Substitutions in a minibinder against alginate biosynthesis protein AlgA

The starting design was a helical minibinder of 76 residues, and it had no reliably predicted position on its target, alginate biosynthesis protein AlgA from Comamonadaceae. All structures and binding effects described here were inferred by computation, and none was observed experimentally.

Target sequence, possibly a single domain of the protein: MRPWGWYETVSEVTGNKIKRIQVAPGQQLSLQKHSQRAEHWVVTKGTARITLGDKEFDLTPGQHCDIAMGQVHRLANQSDETVEIVEVQFGSYLGEDDIVRLEDHYGRV

Starting binder: SSITKEEMEAMLDNAQKMLDSMEEPSPFMKALYKVAKHIFQKYGNEEAYKIAEPLLNVLKKEIEKAKKKEKKKKKQ

In silico complex, binder last:
């Protein structure tokens, strides 16, 4: 378990990985980018605060966004309730070493 | 394994029908369908179909699990 919450890998095949991610109240993931994959996020619970490039906005259940290769992004939870998203990763390389963390509120594991 | 556009359209249609048949589809199930449909519609190519298909397979598994749970509730 990580300080911000947890994730579950729901499916993983070559070029495609699906995660369910929960963020605890008041917590956030690191600001990051990756060059070899794109992502799509759909909110399933709570109100997610999204950083995407130079924009910041909220998504509620059923709303979604695209994250392009190399685009800076962050998932945050500024509320009292759990936030959950489905994250789909797709691209030529899905390894964790493609991740560049620009702002890390927590230690990496 | 390559999936054709027509096969993907059939999978999307089937998934929609399965969701519509549920009394209480979960937000997670709805999200899986929405993402699969979005990817198919936005890109519309073989690479996109390879991404969308696993989403629909996970969705099918979730629906089957949930229907098993619904069936138990009705027997009570």
């Amino acid at each position: 378990m990580r300080p911000w919450g947890w994730y579950e890998t729901v499916s993983e095949v070559t070029g495609n990985k699906i995660k369910r991610i929960q963020v605890a109240p008041g917590q956030q993931l690191s600001l990051q980018k990756h060059s070899q994959r794109a992502e799509h996020w759909v909110v399933t619970k709570g109100t997610a605060r999204i950083t995407l490039g130079d924009k910041e906005f909220d998504l509620t259940p059923g709303q979604h966004c695209d994250i392009a290769m190399g685009q800076v992004h962050r998932l945050a939870n500024q509320s009292d309730e759990t936030v959950e998203i489905v994250e789909v990763q797709f691209g030529s390389y899905l390894g964790e070493d493609d991740i560049v963390r620009l702002e890390d509120h927590y230690g990496r594991v | 394994s390559s999936i054709t556009k027509e096969e993907m359209e059939a999978m999307l249609d089937n998934a929609q029908k399965m969701l519509d048949s549920m009394e209480e589809p979960s937000p997670f199930m709805k999200a899986l369908y929405k993402v699969a449909k979005h990817i198919f519609q936005k890109y519309g190519n073989e690479e996109a179909y390879k991404i969308a298909e696993p989403l629909l397979n996970v969705l099918k598994k979730e629906i089957e699990k949930a229907k098993k749970k619904e069936k138990k509730k009705k027997k009570q």

Each variant was made from the best design so far, called the reference, and compared with it. Substitutions always refer to the binder.

1. M22L with I51V was predicted to leave binding about the same. Both substitutions exchanged one hydrophobic side chain for another, at Met22 in a loop and Ile51 in helix 3. The binder still had no settled placement, and the starting design remained the reference.

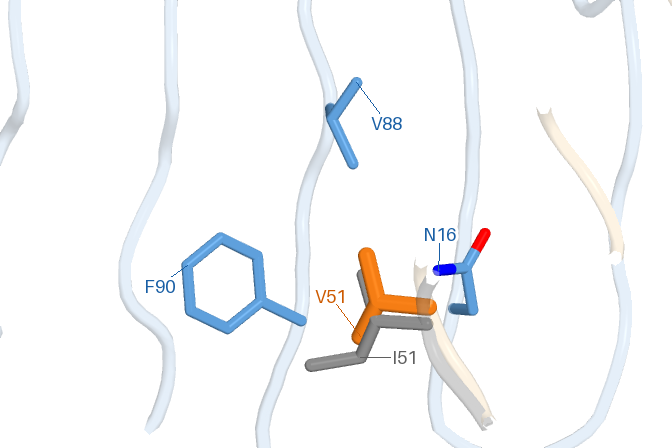
Binder substitution I51V is shown with target Asn16, Val88 and Phe90, the old side chain in gray, the new in orange and the target residues in blue. Only one of the repeated predictions is pictured each time, with dashes for its possible hydrogen bonds; only those that persist from model to model count as bonds in the text.

2. F28E and I51F together were predicted to diminish binding. Helix 2 traded an aromatic ring for a negative charge, while helix 3 gained a ring. Neither design had a dependable pose, so contacts could not explain the loss, and the pair was dropped.

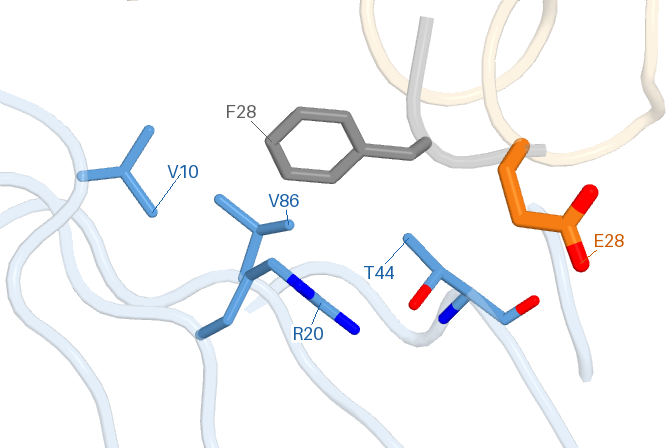
Binder substitution F28E is shown with target Val10, Arg20, Thr44 and Val86.

3. For P27T with I51Y, predicted binding was essentially unchanged. Threonine replaced the rigid Pro27 in helix 2, and tyrosine put a larger, partly polar side chain on helix 3. No clear binding mode emerged, and neither substitution was kept.

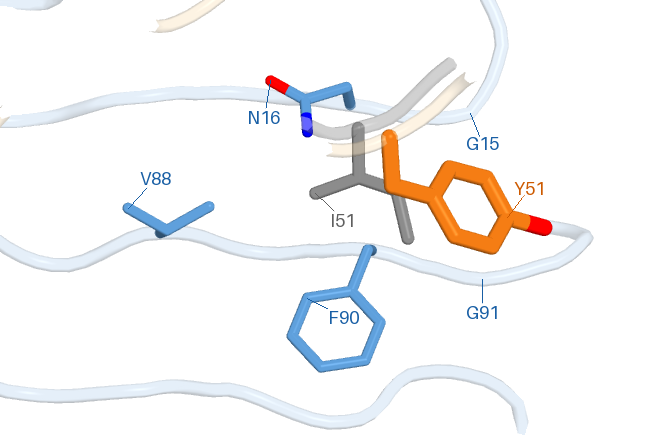
Binder substitution I51Y appears with target Gly15, Asn16, Val88, Phe90 and Gly91.

4. The combination of A31V, H38T and K42N diminished predicted binding. All three lay in helix 2, which gained a branched side chain and lost an imidazole ring and a positive charge. With the placement still uncertain, the cost could not be traced to a contact, and the reference stood.

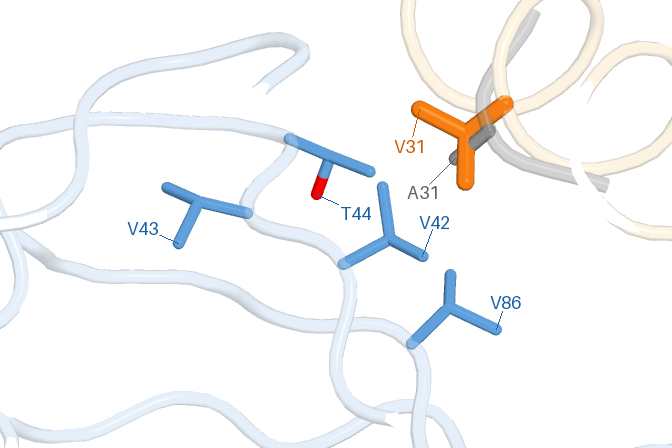
Binder substitution A31V is drawn with target Val42, Val43, Thr44 and Val86.

5. A31S paired with L55F was predicted to diminish binding. Serine added a hydroxyl at a small position in helix 2, and phenylalanine enlarged a hydrophobic one in helix 3. There was no trustworthy interface to show which mattered, and both were set aside.

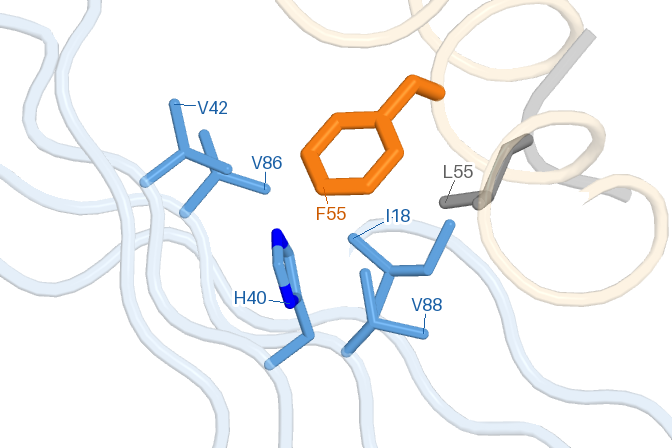
Binder substitution L55F is shown with target Ile18, His40, Val42, Val86 and Val88.

6. With F28E and V35Q, binding was expected to diminish. Two hydrophobic side chains of helix 2 gave way to flexible polar ones. This may have removed useful nonpolar surface, although no reliable pose supported that reading. The variant was discarded.

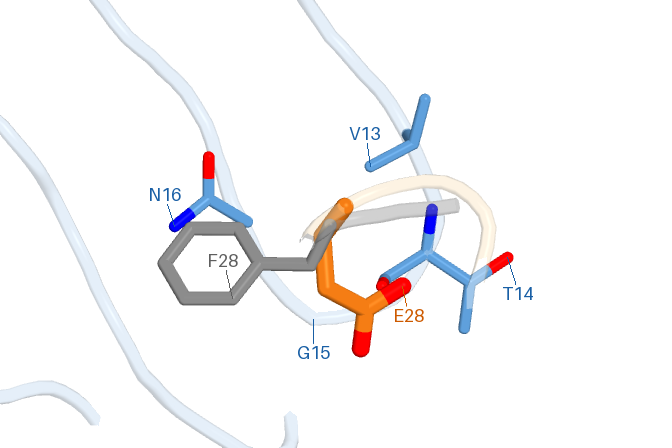
F28E is shown with target Val13, Thr14, Gly15 and Asn16, the old binder overlaid on the new pose.

7. F28W with I51T was predicted to diminish binding. Position 28 in helix 2 stayed aromatic but grew, while position 51 in helix 3 became smaller and more polar. The binder's position remained unresolved, leaving the result unexplained and the reference unchanged.

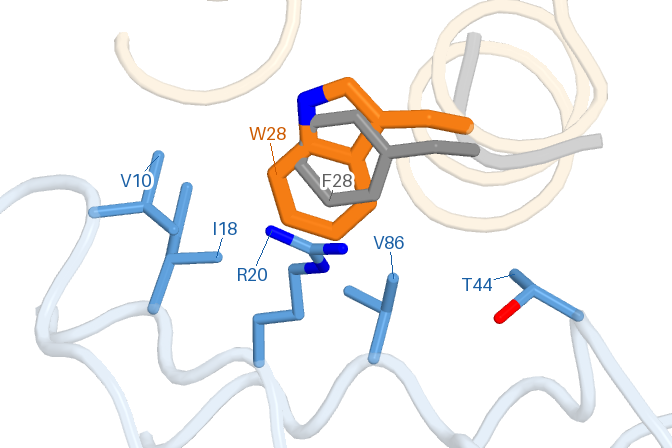
Binder substitution F28W appears with target Val10, Ile18, Arg20, Thr44 and Val86.

8. F28E, A31Q and L32K together diminished computed binding. They turned a nonpolar patch of helix 2 polar and charged, again without a defined pose, and were not retained. Every variant containing Glu28 had fared worse, though each had carried other substitutions too.

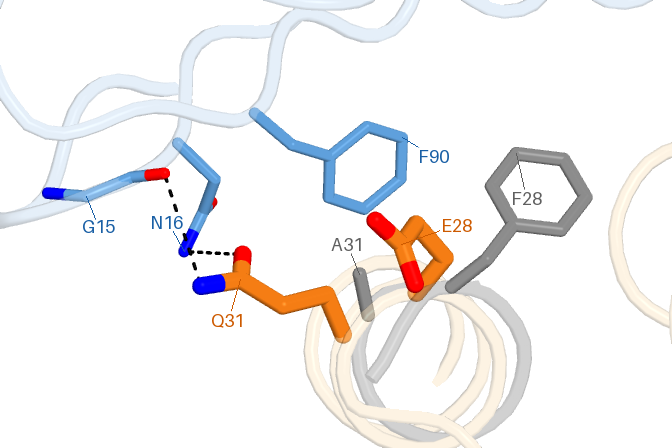
A31Q and F28E are shown with target Gly15, Asn16 and Phe90, the old binder overlaid on the new pose.

9. L12I with V35S was predicted to boost binding greatly. The binder now took a well-defined position, with helices 2 and 3 lying across the target's strands. In helix 2, Ser35 formed a hydrogen bond to target His40, which the valine side chain could not have made. Ile12 in helix 1 had no consistent contact with the target. A small hydroxyl partner for the histidine was therefore the likelier explanation, although an indirect effect of Ile12 could not be excluded. This variant became the reference.

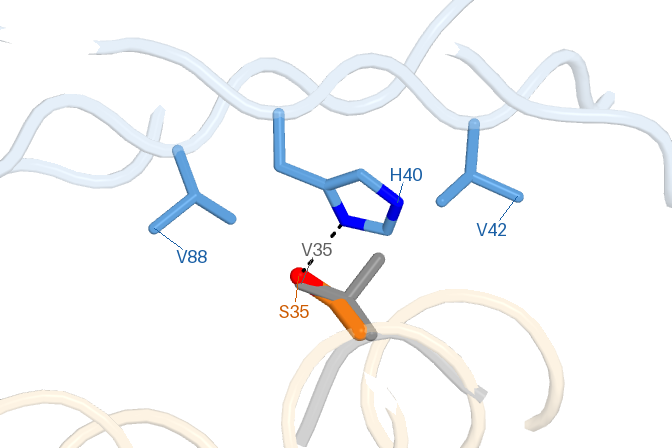
Binder substitution V35S is drawn with target His40, Val42 and Val88.

10. A31L and I51V were predicted to diminish binding sharply. In the reference, Ala31 had nestled against target Val42 and Val86, while Ile51 had rested on target Phe90 and made a backbone hydrogen bond with target Asn16. The variant lost its defined pose and was dropped. Leucine was plausibly too large for the space where helix 2 approached the sheet, but the shorter Val51 may also have contributed.

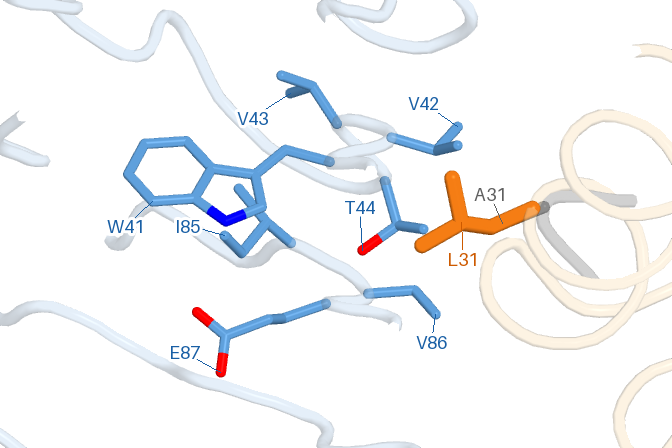
A31L is shown with target residues including Val42, Thr44 and Val86, the variant overlaid on the earlier design's pose.

11. For S35Y with H38Y, predicted binding diminished greatly. Binder Ser35 had hydrogen-bonded to target His40, and binder His38 had lain against target His40, His64 and Asp66, with a hydrogen bond to the aspartate. With the tyrosines, no dependable placement remained. Two large rings on successive turns of helix 2 probably crowded this polar patch and disrupted its hydrogen bonds. The reference was kept.

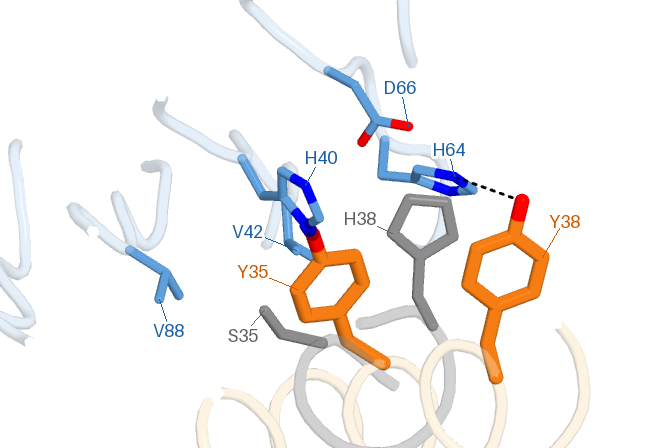
Binder substitutions S35Y and H38Y appear with target His40, Val42, His64, Asp66 and Val88.

12. H38M, L55R and V58A in combination were predicted to diminish binding severely. Methionine could not reproduce the hydrogen bond from binder His38 to target Asp66. In helix 3, Leu55 had covered target Ile18 and Val88, and Val58 had leaned on target Val10, so the other substitutions brought a charge to a hydrophobic surface and shortened a side chain beside it. Any of these could have accounted for the loss of a clear pose, and none was carried forward.

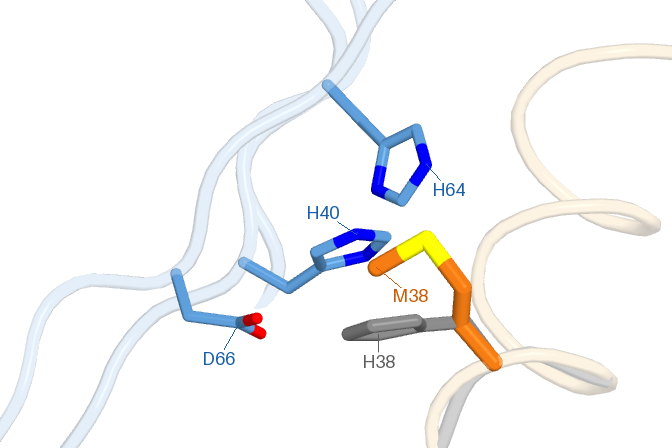
H38M is shown with target His40, His64 and Asp66, the variant overlaid on the earlier design's pose.

13. P27I with K34F was expected to diminish binding. The binder stayed docked, and Ile27 touched target Thr44 as proline had. Lys34, also in helix 2, had lain along target Gly62 and His64, whereas Phe34 met target His40 and His64. A flexible, charged chain may have suited this polar edge better than a rigid ring, or proline may have helped shape the start of the helix. The contacts did not settle the matter, and the pair was dropped.

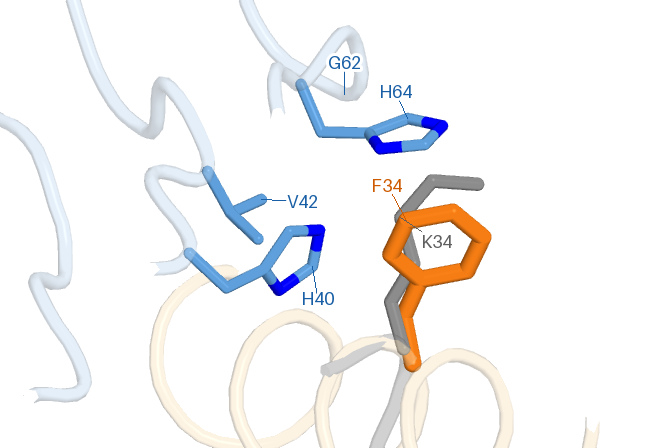
Binder substitution K34F is drawn with target His40, Val42, Gly62 and His64.

14. Together, L32F, K34E and L55R greatly diminished predicted binding. Leu32 had only grazed target Ile18 and Val86, Lys34 had contacted target Gly62 and His64, and Leu55 had sat on target Ile18 and Val88. The variant could no longer be placed reliably and was discarded. Both variants with Arg55 had lost the pose, consistent with a penalty for burying charge against aliphatic residues, though the added bulk at 32 and reversed charge at 34 were also possible causes.

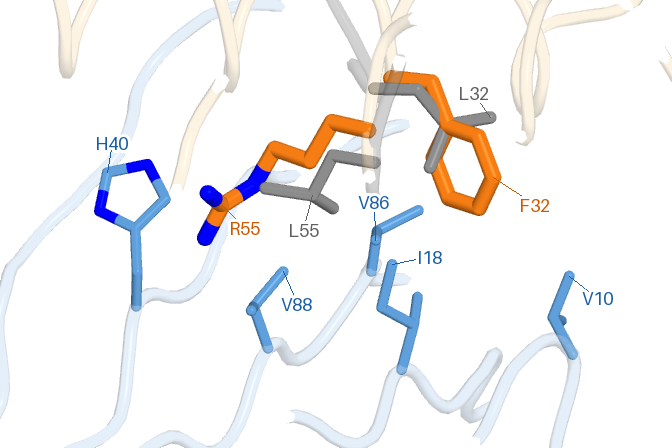
Binder substitutions L55R and L32F appear with target Val10, Ile18, His40, Val86 and Val88.

15. F28Y with P54N was predicted to boost binding. Tyr28 kept the contacts that phenylalanine had made with target Arg20 and Val86, but not that with Val10. In helix 3, Pro54 had rested against target Val13 and Asn16, whereas Asn54 hydrogen-bonded to target Ser11 and Asn16. Elsewhere, binder Lys34 gained a hydrogen bond to the backbone of target Gly62, binder Ile39 reached target Val88, and binder Ile51 exchanged its backbone hydrogen bond with target Asn16 for packing. The amide's polar partners, and perhaps the removal of a proline within a helix, offered an explanation, but neither substitution was tested alone. Both entered the reference.

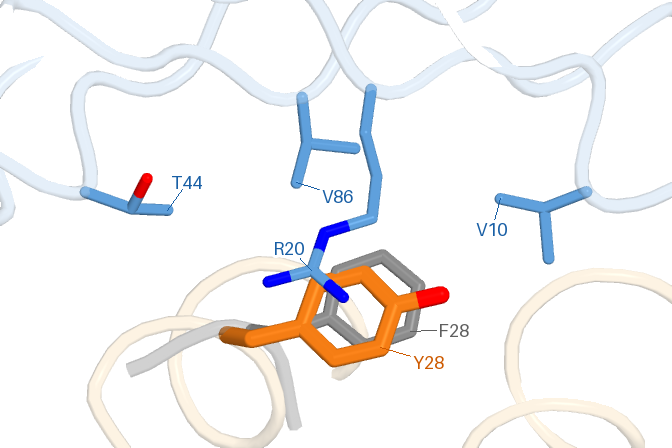
Binder substitution F28Y is shown with target Val10, Arg20, Thr44 and Val86.

16. With H38N and K42N, binding was predicted to diminish steeply. Both original residues had engaged target Asp66, His38 through a hydrogen bond and Lys42 through a salt bridge. Asn38 merely brushed target His40 and His64, and Asn42 made no lasting contact. Binder Ala31 also lost target Val86, and binder Ile39 lost target Phe90. The short, neutral amides apparently could not hold the aspartate, and helix 2 may have loosened as a result. The reference stayed as it was.

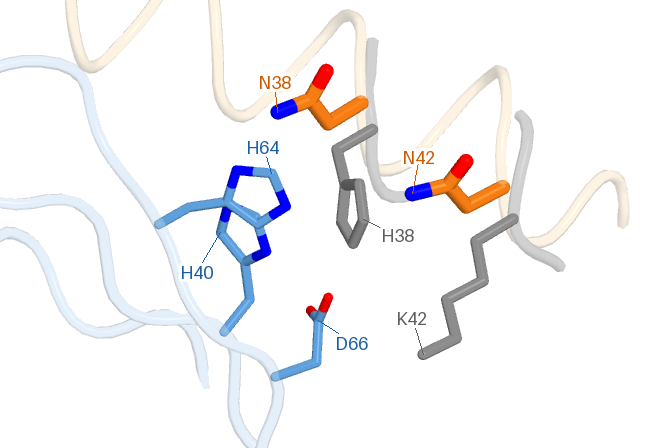
Binder substitutions H38N and K42N are drawn with target His40, His64 and Asp66.

17. E47Q, I51T and V58T, all in helix 3, were predicted to boost binding. Glu47 had made no persistent contact, but Gln47 lay against target Gly91 and hydrogen-bonded to its backbone. Thr51 preserved isoleucine's contacts with target Asn16 and Phe90, while Thr58 only skimmed target Val10, Ser11 and Ile18, where valine had packed against Val10. Binder Ile39 gained contact with target His40, and binder Lys34 lost its hydrogen bond to target Gly62. Glutamine, which can donate as well as accept hydrogen bonds, was a plausible source of the gain, though its share was not isolated. All three were kept.

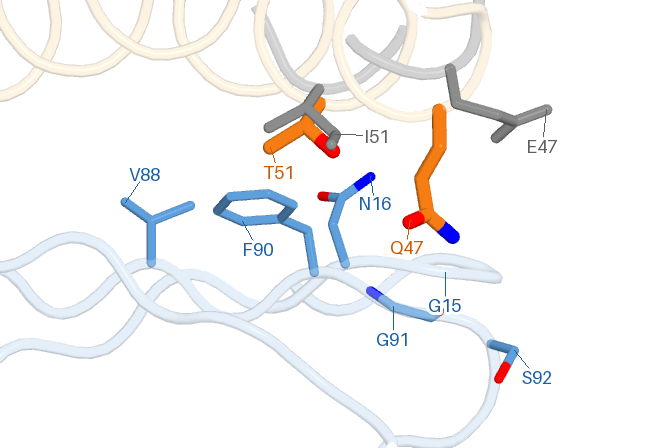
Binder substitutions I51T and E47Q appear with target Gly15, Asn16, Val88, Phe90, Gly91 and Ser92.

Variant 17 was the best design overall, carrying L12I, F28Y, V35S, E47Q, I51T, P54N and V58T. Its interface was modelled with confidence, and its predicted binding far exceeded that of the starting design.

Final binder: SSITKEEMEAMIDNAQKMLDSMEEPSPYMKALYKSAKHIFQKYGNEQAYKTAENLLNTLKKEIEKAKKKEKKKKKQ

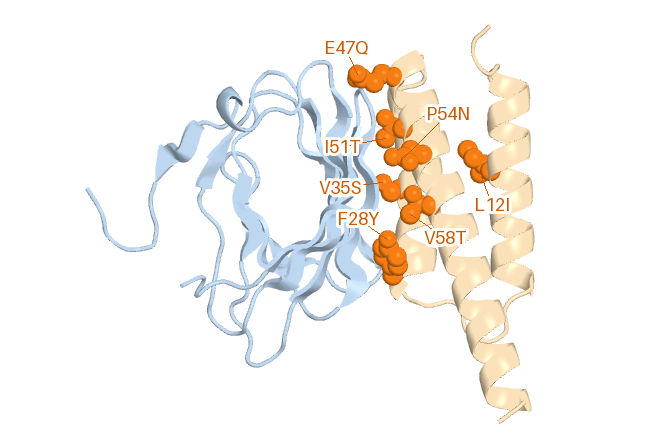
The whole final complex is shown with the target in pale blue, the binder in pale orange and the side chains that differ from the start as orange spheres.

For this target, the predictions favored two helices that covered the hydrophobic face of the strands and supplied partners for the polar residues around it. The nonpolar contacts came from a small Ala31 against target Val42 and Val86, aliphatic Ile39 on target Val88 and Phe90, and Leu55 on target Ile18 and Val88. Around them, binder Pro27 met target Thr44, aromatic Tyr28 met target Arg20 and Val86, and binder Tyr43 and Thr51 met target Phe90.

Among the polar positions of helix 2, the predictions favored a small hydroxyl at 35 for target His40, lysine at 34 beside target His64, and histidine at 38 with lysine at 42 for target Asp66. On helix 3 they favored neutral amides, at 47 for the backbone of target Gly91 and at 54 for target Ser11 and Asn16.

They disfavored glutamate or tryptophan at binder position 28, anything tried that was larger than alanine at 31, bulky residues at 35, arginine or phenylalanine at 55, and removal of the partners of target Asp66. Because every variant combined substitutions, each of these preferences remained an inference from the combinations tried.